# Fitting an antibody to an acyl carrier protein

How can an antibody grip a small surface that mixes oily side chains with polar groups? Burying leucine, methionine and phenylalanine calls for a close hydrophobic fit, while any serine, glutamine or arginine covered along the way needs a hydrogen-bond partner to replace water. This site on an acyl carrier protein from Streptomycetaceae, formed by helices and neighbouring loops, poses both problems.

Target sequence: MNHIHDEVRKFLIERGMPAEFADGDDLFAVGGLSSLMAMQIVTWVERHFDIPVRADDLRLTNFRSVESICAFIESRTSSLSVTTTGLR

Starting antibody Fv: VH: EVQLVESGGGLVQPGGSLRLSCAASGFDDPILITHWVRQAPGKGLEWVASIFPAFDIKSYADSVKGRFTISADTSKNTAYLQMNSLRAEDTAVYYCARATFGISDDDTNPSDNYLRYWGQGTLVTVSS VL: DIQMTQSPSSLSASVGDRVTITCRASQSISGGVAWYQQKPGKAPKLLIYSNNKLQSGVPSRFSGSRSGTDFTLTISSLQPEDFATYYCQQYYGDIWTFGQGTKVEIK

The two are predicted to dock like this:
Amino acid sequence: MNHIHDEVRKFLIERGMPAEFADGDDLFAVGGLSSLMAMQIVTWVERHFDIPVRADDLRLTNFRSVESICAFIESRTSSLSVTTTGLR
Amino acid sequence: EVQLVESGGGLVQPGGSLRLSCAASGFDDPILITHWVRQAPGKGLEWVASIFPAFDIKSYADSVKGRFTISADTSKNTAYLQMNSLRAEDTAVYYCARATFGISDDDTNPSDNYLRYWGQGTLVTVSS
Amino acid sequence: DIQMTQSPSSLSASVGDRVTITCRASQSISGGVAWYQQKPGKAPKLLIYSNNKLQSGVPSRFSGSRSGTDFTLTISSLQPEDFATYYCQQYYGDIWTFGQGTKVEIK
């Protein structure tokens, strides 16, 4: 979780986001993302975290903020941190 | 098979309005950036507008800002161009085109919006 | 504003000639350029994307390259079916820009 947040924030800051934005801030609001940046985020998520991003996944609820992107990444990687059956 | 079909072209008087439709079928990837590109008789290609429906990102050429509105209905796989306050210089064949959501091994390719798929165009004539 | 200046605006060449068409961007861009072929009465057709990548089904006599702000389409051995108008296209700041076109006439 924390390393995913750090990596997502680093990626966005490298692409011109101000360093002081919050994890819940809407990336598509005022001064929002271009089509190019939106495609770069999706492609970067797919390649960097080795998860497929399907057409049905391309929605604001998954990419609106750092929080949303991180939640999407976690939902697509089989996390066993909250279940006891997968940790043995 | 992949198809883009434009409709809604025709003859209209200056100051009039027209709505173009671009129906898409046969795409395995339903989320694509959709473009309108026009070509006046005997002239080159001119980009008009684009929409990225998943994120509701829209952009327009300066020549049409304030007069044209692009939209999409993703449930119908259809994009629209509402053209208001039409002028003689808007006379053209209007193509819809879609970029492929492409993946590349280098950092230049996902950022390249290339127009893989084109319709056959619909003629808009603005004449008194 | 980025403008794409295409040269030449037209050319005539013989079958078998090597043909070169250049687009110049008015400022440095980070993205690639695409090249399209258009025959009279037809929609444009993608030839090259990302500067130098050949679209499926396009003959290998077509190639593309980049040097700084100069982008080049080359036809290594012109064929009669290559009679067409060629356009470059780039993307920057949510603006798509086409060059004005190069008409290639076969002798």

All structures and binding effects described here are computed, and none has been measured. Numbering runs sequentially along each chain, without a standard antibody scheme. Binder residues carry the prefix VH (heavy chain) or VL (light chain), and unprefixed residues belong to the target. Each variant is built on, and compared with, the working design, meaning the best one so far.

## 1. Removing a methyl group in CDR-H3

What happens when VH Ala99 is mutated to Gly?

Prediction: The variant is a better predicted binder and becomes the working design. Neither residue keeps steady contact with the target, and elsewhere VH Phe55 loses its packing against Val42. The contacts do not explain the gain, although glycine's backbone freedom may help the loop settle.

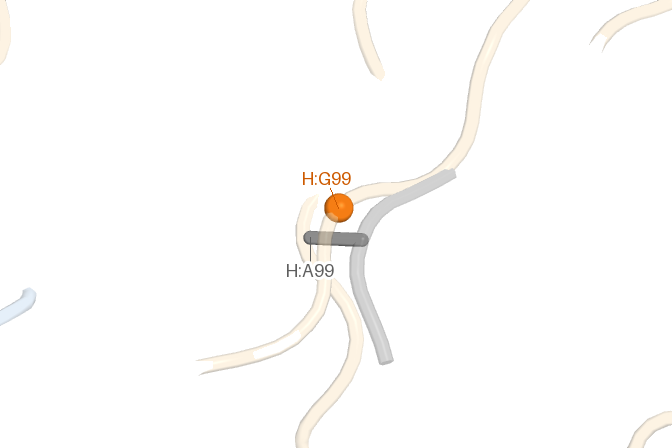
VH Ala99 to Gly, with no target residue near enough to draw; close-ups show old side chains in gray, new ones in orange and target residues in blue. Throughout, dashed lines are the polar contacts of just the one model drawn; the text counts only contacts that most of the models share.

## 2. Exchanging rings in two loops

How does the design respond to VH Phe52 to Ser together with VH Pro110 to Tyr?

Prediction: The modelled interface deteriorates sharply, and no reliable pose emerges. In the working design, VH Phe52 lies against Ser35 and Met39, while VH Pro110 rests on Met39, Gln40 and Thr43 and hydrogen-bonds to Gln40 through its backbone. Serine offers little hydrophobic surface, and tyrosine replaces a compact, rigid ring with a bulky side chain. Either could be responsible.

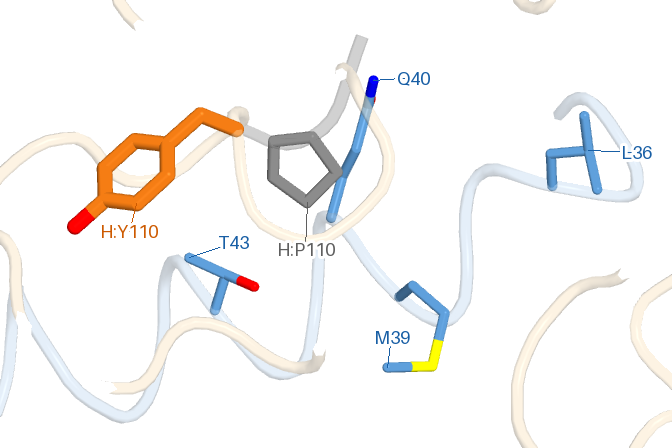
VH Pro110 to Tyr beside Leu36, Met39, Gln40 and Thr43.

## 3. Reversing a charge in CDR-L3

What does VL Asp94 to Arg do?

Prediction: Predicted affinity decreases steeply, leaving the antibody without a dependable placement. The aspartate sits against Ser34 and Ser35, hydrogen-bonding to both the backbone and side chain of Ser35. A short carboxylate suits the start of a helix, where backbone NH groups need acceptors. Arginine is a long, positive donor and probably cannot fill that role.

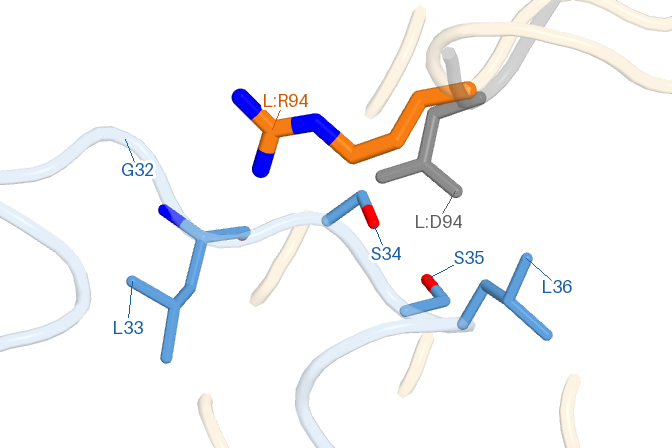
VL Asp94 to Arg near Leu33, Ser34, Ser35 and Leu36.

## 4. A charge in CDR-H2

What follows from VH Phe55 to Arg?

Prediction: This is a far poorer predicted binder, with an uncertain pose. The phenylalanine nestles among Phe28, Ala38, Arg59, Leu60 and Phe63, a largely hydrophobic pocket. Arginine would probably have to bury its charge there, close to another arginine.

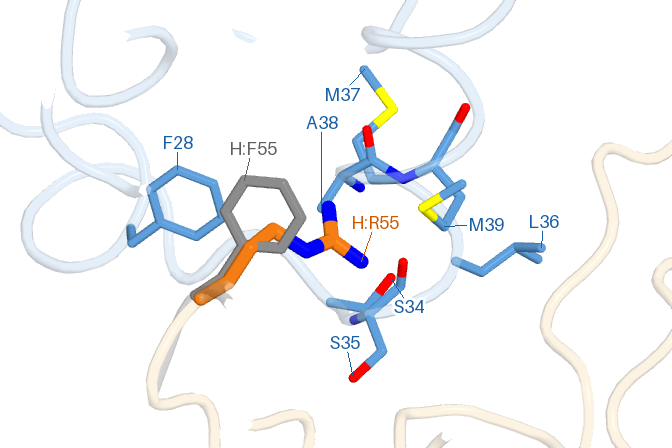
VH Phe55 to Arg, shown with Phe28, Ser35, Ala38 and Met39.

## 5. Moving a hydroxyl between loops

How does VH Phe55 to Tyr fare alongside VH Ser111 to Met?

Prediction: The variant is markedly inferior by the score, and its position on the target is unresolved. Tyrosine keeps the ring but adds a hydroxyl that may find neither room nor a partner in the pocket. VH Ser111 only grazes Leu36, and the longer methionine could crowd that spot. The two effects cannot be separated.

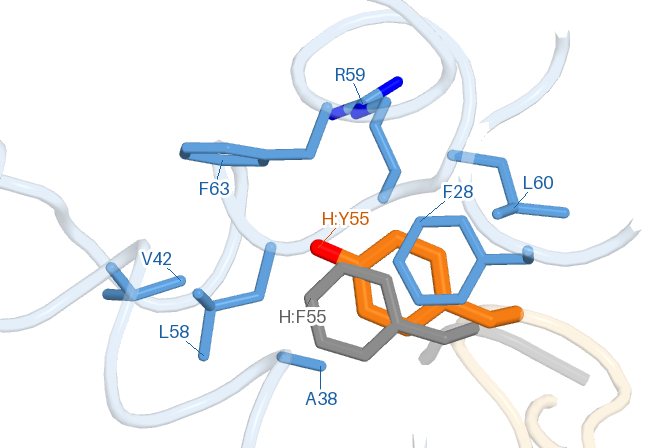
VH Phe55 to Tyr among Phe28, Ala38, Val42, Leu60 and Phe63.

## 6. Glycine and aspartate in CDR-H3

What is the effect of VH Thr108 to Gly with VH Ser111 to Asp?

Prediction: The predicted effect is strongly negative, and no trustworthy complex forms. Glycine removes the threonine side chain from a position that hydrogen-bonds to Arg47. Aspartate puts a charge where the serine brushes hydrophobic Leu36. This pair alone cannot tell us which matters more.

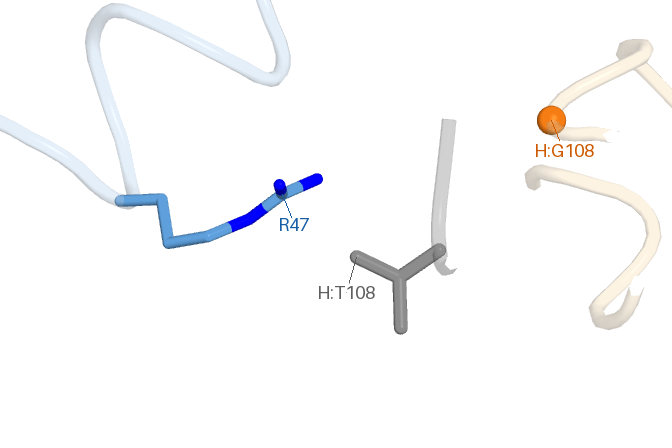
VH Thr108 to Gly beside Arg47.

## 7. Proline and lysine in the heavy chain

What comes of combining VH Ala54 to Pro and VH Thr100 to Lys?

Prediction: The modelled interface improves, and both mutations join the working design. VH Pro54 packs against Leu58 as the alanine did, and neighbouring VH Phe55 now reaches Leu58 too. Proline may stiffen CDR-H2 in a shape that suits the pocket. Neither threonine nor lysine at VH 100 holds a steady contact, but an indirect contribution remains possible.

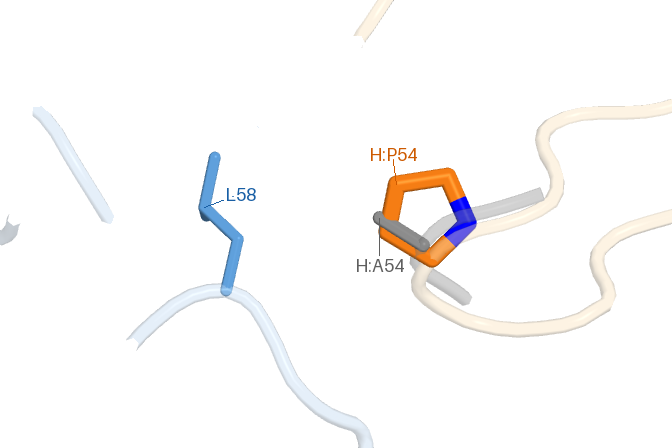
VH Ala54 to Pro next to Leu58.

## 8. Adding a side chain in CDR-L1

What changes with VL Gly31 to Ser?

Prediction: Predicted affinity decreases greatly. Neither residue has a lasting contact with the target, so the contacts offer no explanation. The loop may need a backbone conformation, or a tight space, that suits glycine.

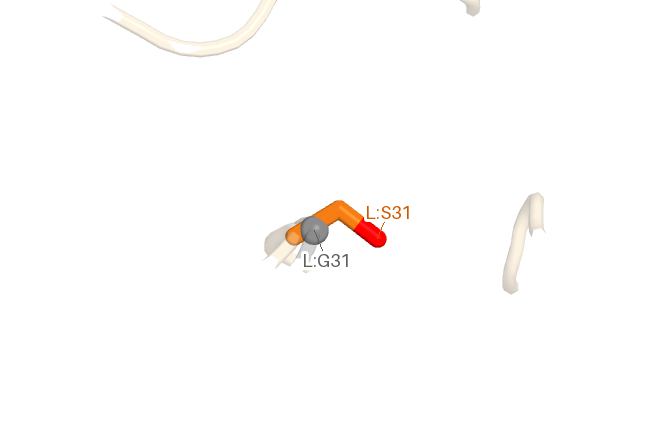
VL Gly31 to Ser, with no target residue close enough to draw.

## 9. Tyrosine and threonine in the heavy chain

Where do VH Phe52 to Tyr and VH Ser111 to Thr leave the design?

Prediction: It becomes a much poorer predicted binder, with no convincing pose. Both mutations look conservative: one adds a hydroxyl to the ring lying on Ser35 and Met39, and the other adds a methyl group near Leu36. At least one of these spots seems to have little room to spare.

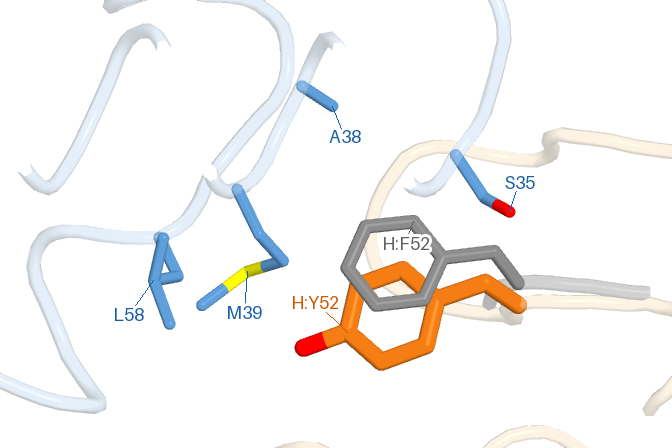
VH Phe52 to Tyr beside Ser35, Ala38, Met39 and Leu58.

## 10. Leucine and asparagine in the heavy chain

What about VH Phe52 to Leu with VH Ser111 to Asn?

Prediction: The variant is far inferior by the score and cannot be placed with confidence. Leucine is hydrophobic but lacks the flat face that phenylalanine presents to Ser35 and Met39. Asparagine brings a larger polar group toward Leu36. Again, either mutation could account for the loss.

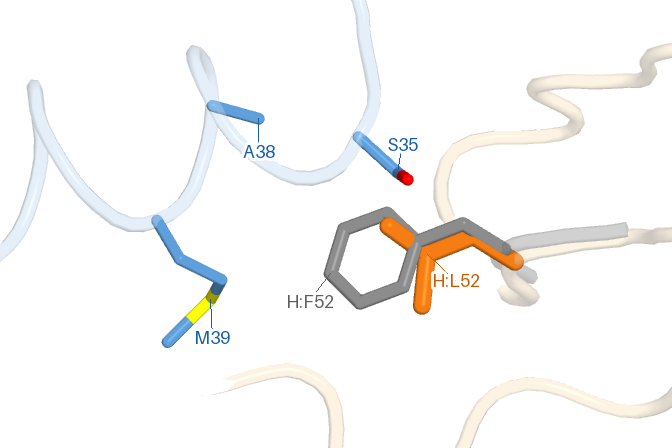
VH Phe52 to Leu near Ser35, Ala38 and Met39.

## 11. An indole in CDR-H3

How does VH Thr108 to Trp affect the design?

Prediction: The predicted effect is negative. The threonine by now only skims Thr43 and Arg47, whereas tryptophan packs against Met39 and hydrogen-bonds to Arg47 through its backbone. VH Ile33 also gains contact with Met39, VH Phe52 with Ala38, and VH Phe55 with Val42.

However, VH Phe101 leaves Ser35 and Leu36, and VH Pro110 loses its backbone hydrogen bond to Gln40. The large ring appears to shift CDR-H3, trading established contacts for less useful ones.

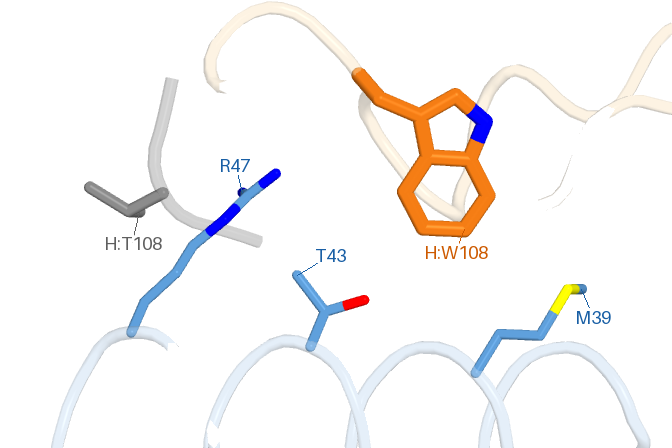
VH Thr108 to Trp with Met39, Thr43 and Arg47.

## 12. Arginine and histidine across the chains

What results from VH Pro54 to Arg plus VL Tyr91 to His?

Prediction: The modelled interface deteriorates severely, and the pose becomes unreliable. VH Pro54 rests on Leu58 and VL Tyr91 on Leu36, so both mutations put more polar side chains against a leucine. Arginine also gives up proline's rigidity. The blame cannot be assigned to either alone.

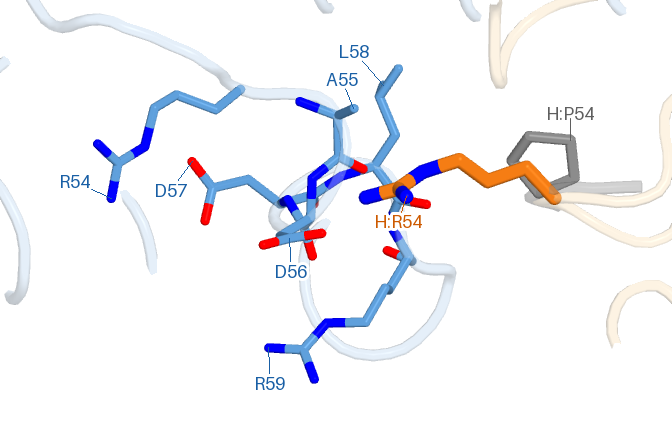
VH Pro54 to Arg near the target's Asp56, Asp57, Leu58 and Arg59.

## 13. A branched side chain in CDR-H2

What does the model make of VH Phe55 to Ile?

Prediction: Predicted affinity decreases drastically, with no settled binding mode. The phenylalanine contacts Phe28, Ala38, Leu58, Arg59, Leu60 and Phe63. Isoleucine is also hydrophobic, but shorter and branched near the backbone. The pocket therefore seems to require a ring's reach and shape as well as a nonpolar surface.

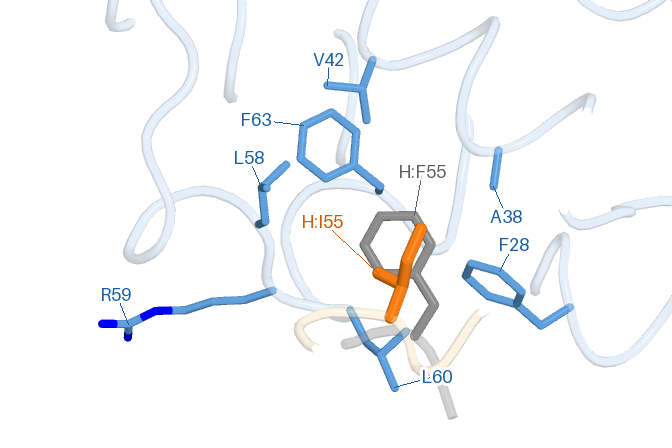
VH Phe55 to Ile among Phe28, Ala38, Leu58, Leu60 and Phe63.

## 14. An amide in CDR-H2

How does VH Phe52 to Gln perform?

Prediction: The result is a far poorer predicted binder whose placement is uncertain. A flexible, polar amide replaces the ring against Ser35 and Met39. Methionine often packs well with aromatic rings, and this single mutation suggests that the phenylalanine matters in its own right, consistent with the paired variants.

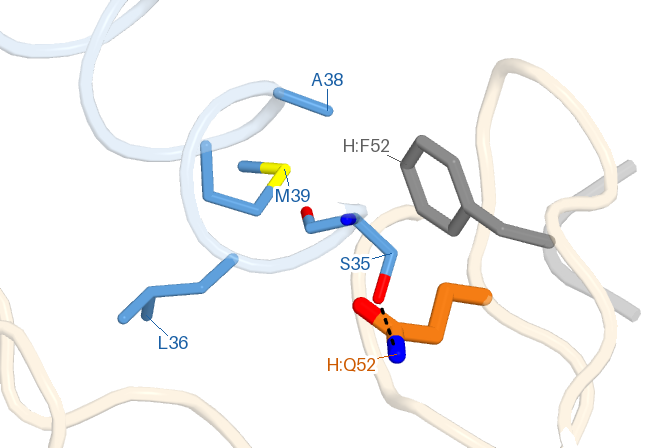
VH Phe52 to Gln beside Ser35, Leu36, Ala38 and Met39.

## 15. Exchanging aromatic residues in CDR-L3

What happens with VL Tyr91 to Lys and VL Trp96 to Tyr?

Prediction: The variant is inferior by the score. VL Lys91 only grazes Leu36, where the tyrosine packed, and VL Tyr96 loses the tryptophan's faint contact with Ser35. Thinner coverage of the start of this helix is a plausible cause, though neither mutation is tested alone.

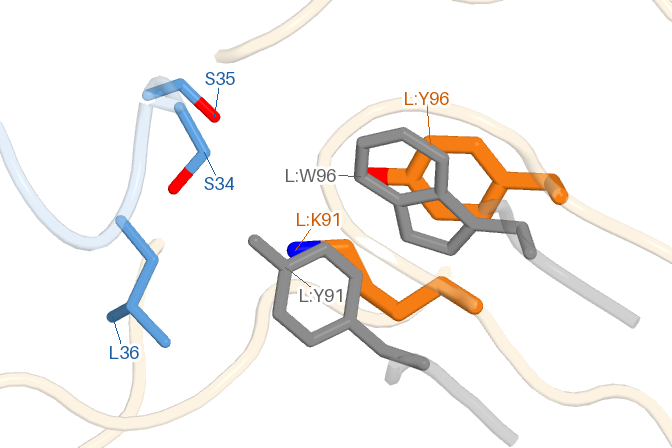
VL Tyr91 to Lys and VL Trp96 to Tyr near Ser34, Ser35 and Leu36.

## 16. Tyrosine and glycine in CDR-H3

What is the outcome of VH Ile103 to Tyr with VH Thr108 to Gly?

Prediction: Predicted affinity increases, and the working design takes both mutations. VH Tyr103 lightly touches Met39, where the isoleucine had no steady contact. VH Gly108 replaces the threonine's glancing contacts with a backbone hydrogen bond to Arg47. VH Asn109 also gains a hydrogen bond to Arg47, while VH Ile31 loses its packing on Leu58.

Glycine may let the loop turn toward Arg47, but the credit belongs to the pair. Its presence here also suggests that VH Ser111 to Asp was the trouble in variant 6, although the surrounding sequence differs.

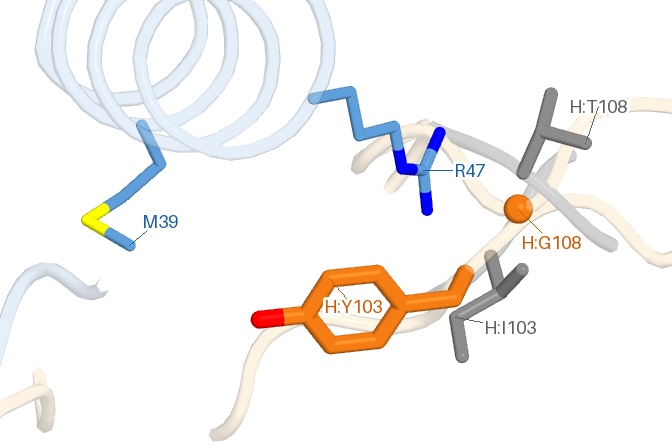
VH Ile103 to Tyr and VH Thr108 to Gly with Met39 and Arg47.

## 17. Leucine and aspartate in the heavy chain

How do VH Phe55 to Leu and VH Ser104 to Asp fare together?

Prediction: The predicted effect is heavily negative, with no credible pose. VH Ser104 has no steady target contact, whereas VH Phe55 fills the pocket around Phe28, Leu60 and Phe63. Loss of the ring is the likelier cause, given the isoleucine result, though the added charge may contribute.

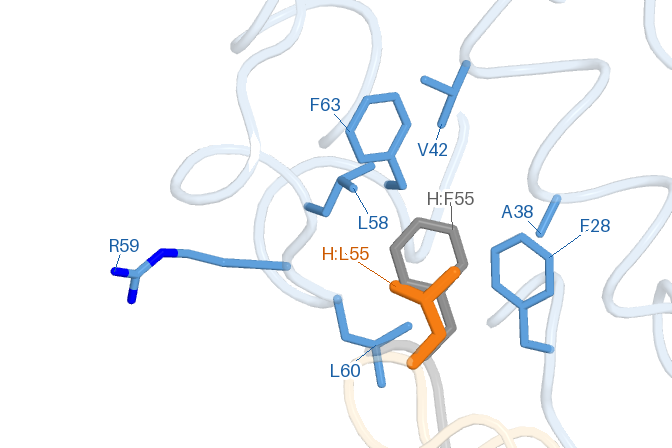
VH Phe55 to Leu among Phe28, Ala38, Leu58, Leu60 and Phe63.

## What this target wants from a binder

The best design is variant 16, a far better predicted binder than the start, with a confidently modelled interface. It carries VH Ala54 to Pro, Ala99 to Gly, Thr100 to Lys, Ile103 to Tyr and Thr108 to Gly, and its VL is unchanged.

Final sequence: VH: EVQLVESGGGLVQPGGSLRLSCAASGFDDPILITHWVRQAPGKGLEWVASIFPPFDIKSYADSVKGRFTISADTSKNTAYLQMNSLRAEDTAVYYCARGKFGYSDDDGNPSDNYLRYWGQGTLVTVSS VL: DIQMTQSPSSLSASVGDRVTITCRASQSISGGVAWYQQKPGKAPKLLIYSNNKLQSGVPSRFSGSRSGTDFTLTISSLQPEDFATYYCQQYYGDIWTFGQGTKVEIK

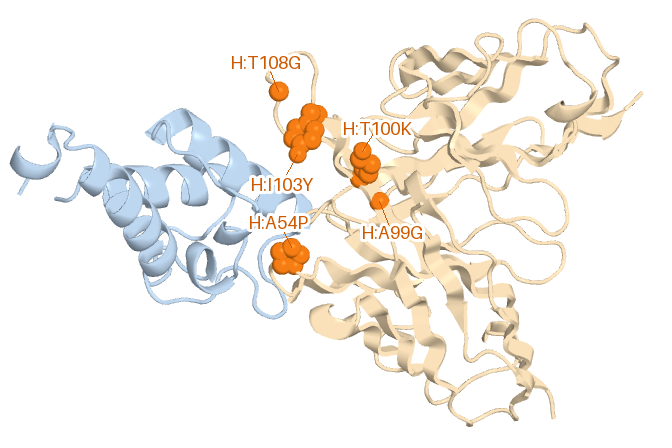
The final complex, with the target in pale blue, the binder in pale orange and side chains that differ from the start as orange spheres.

The predictions favor phenylalanine at VH 55, in the pocket around Phe28, Leu60 and Phe63, and at VH 52, against Ser35 and Met39. They also favor an acceptor for Ser35, supplied by VL Asp94. Support for VL Tyr91 on Leu36, VH Pro54 on Leu58 and VH Pro110 on Met39, Gln40 and Thr43 comes from paired mutations and is less direct.

In CDR-H3, the favored arrangement keeps VH Phe101 against Ser35, Leu36 and Met39, with glycine at VH 99 and 108. Arg47 then hydrogen-bonds to VH Asn109 and to the backbones of VH Asp107 and Gly108.

The predictions argue against replacing either CDR-H2 phenylalanine, reversing the charge at VL 94, putting a bulky ring at VH 108 or adding a side chain at VL Gly31. Keeping VH Ser111 is prudent, although it is never mutated alone. Overall, they favor preserving the aromatic and polar anchors while adjusting the loops around them.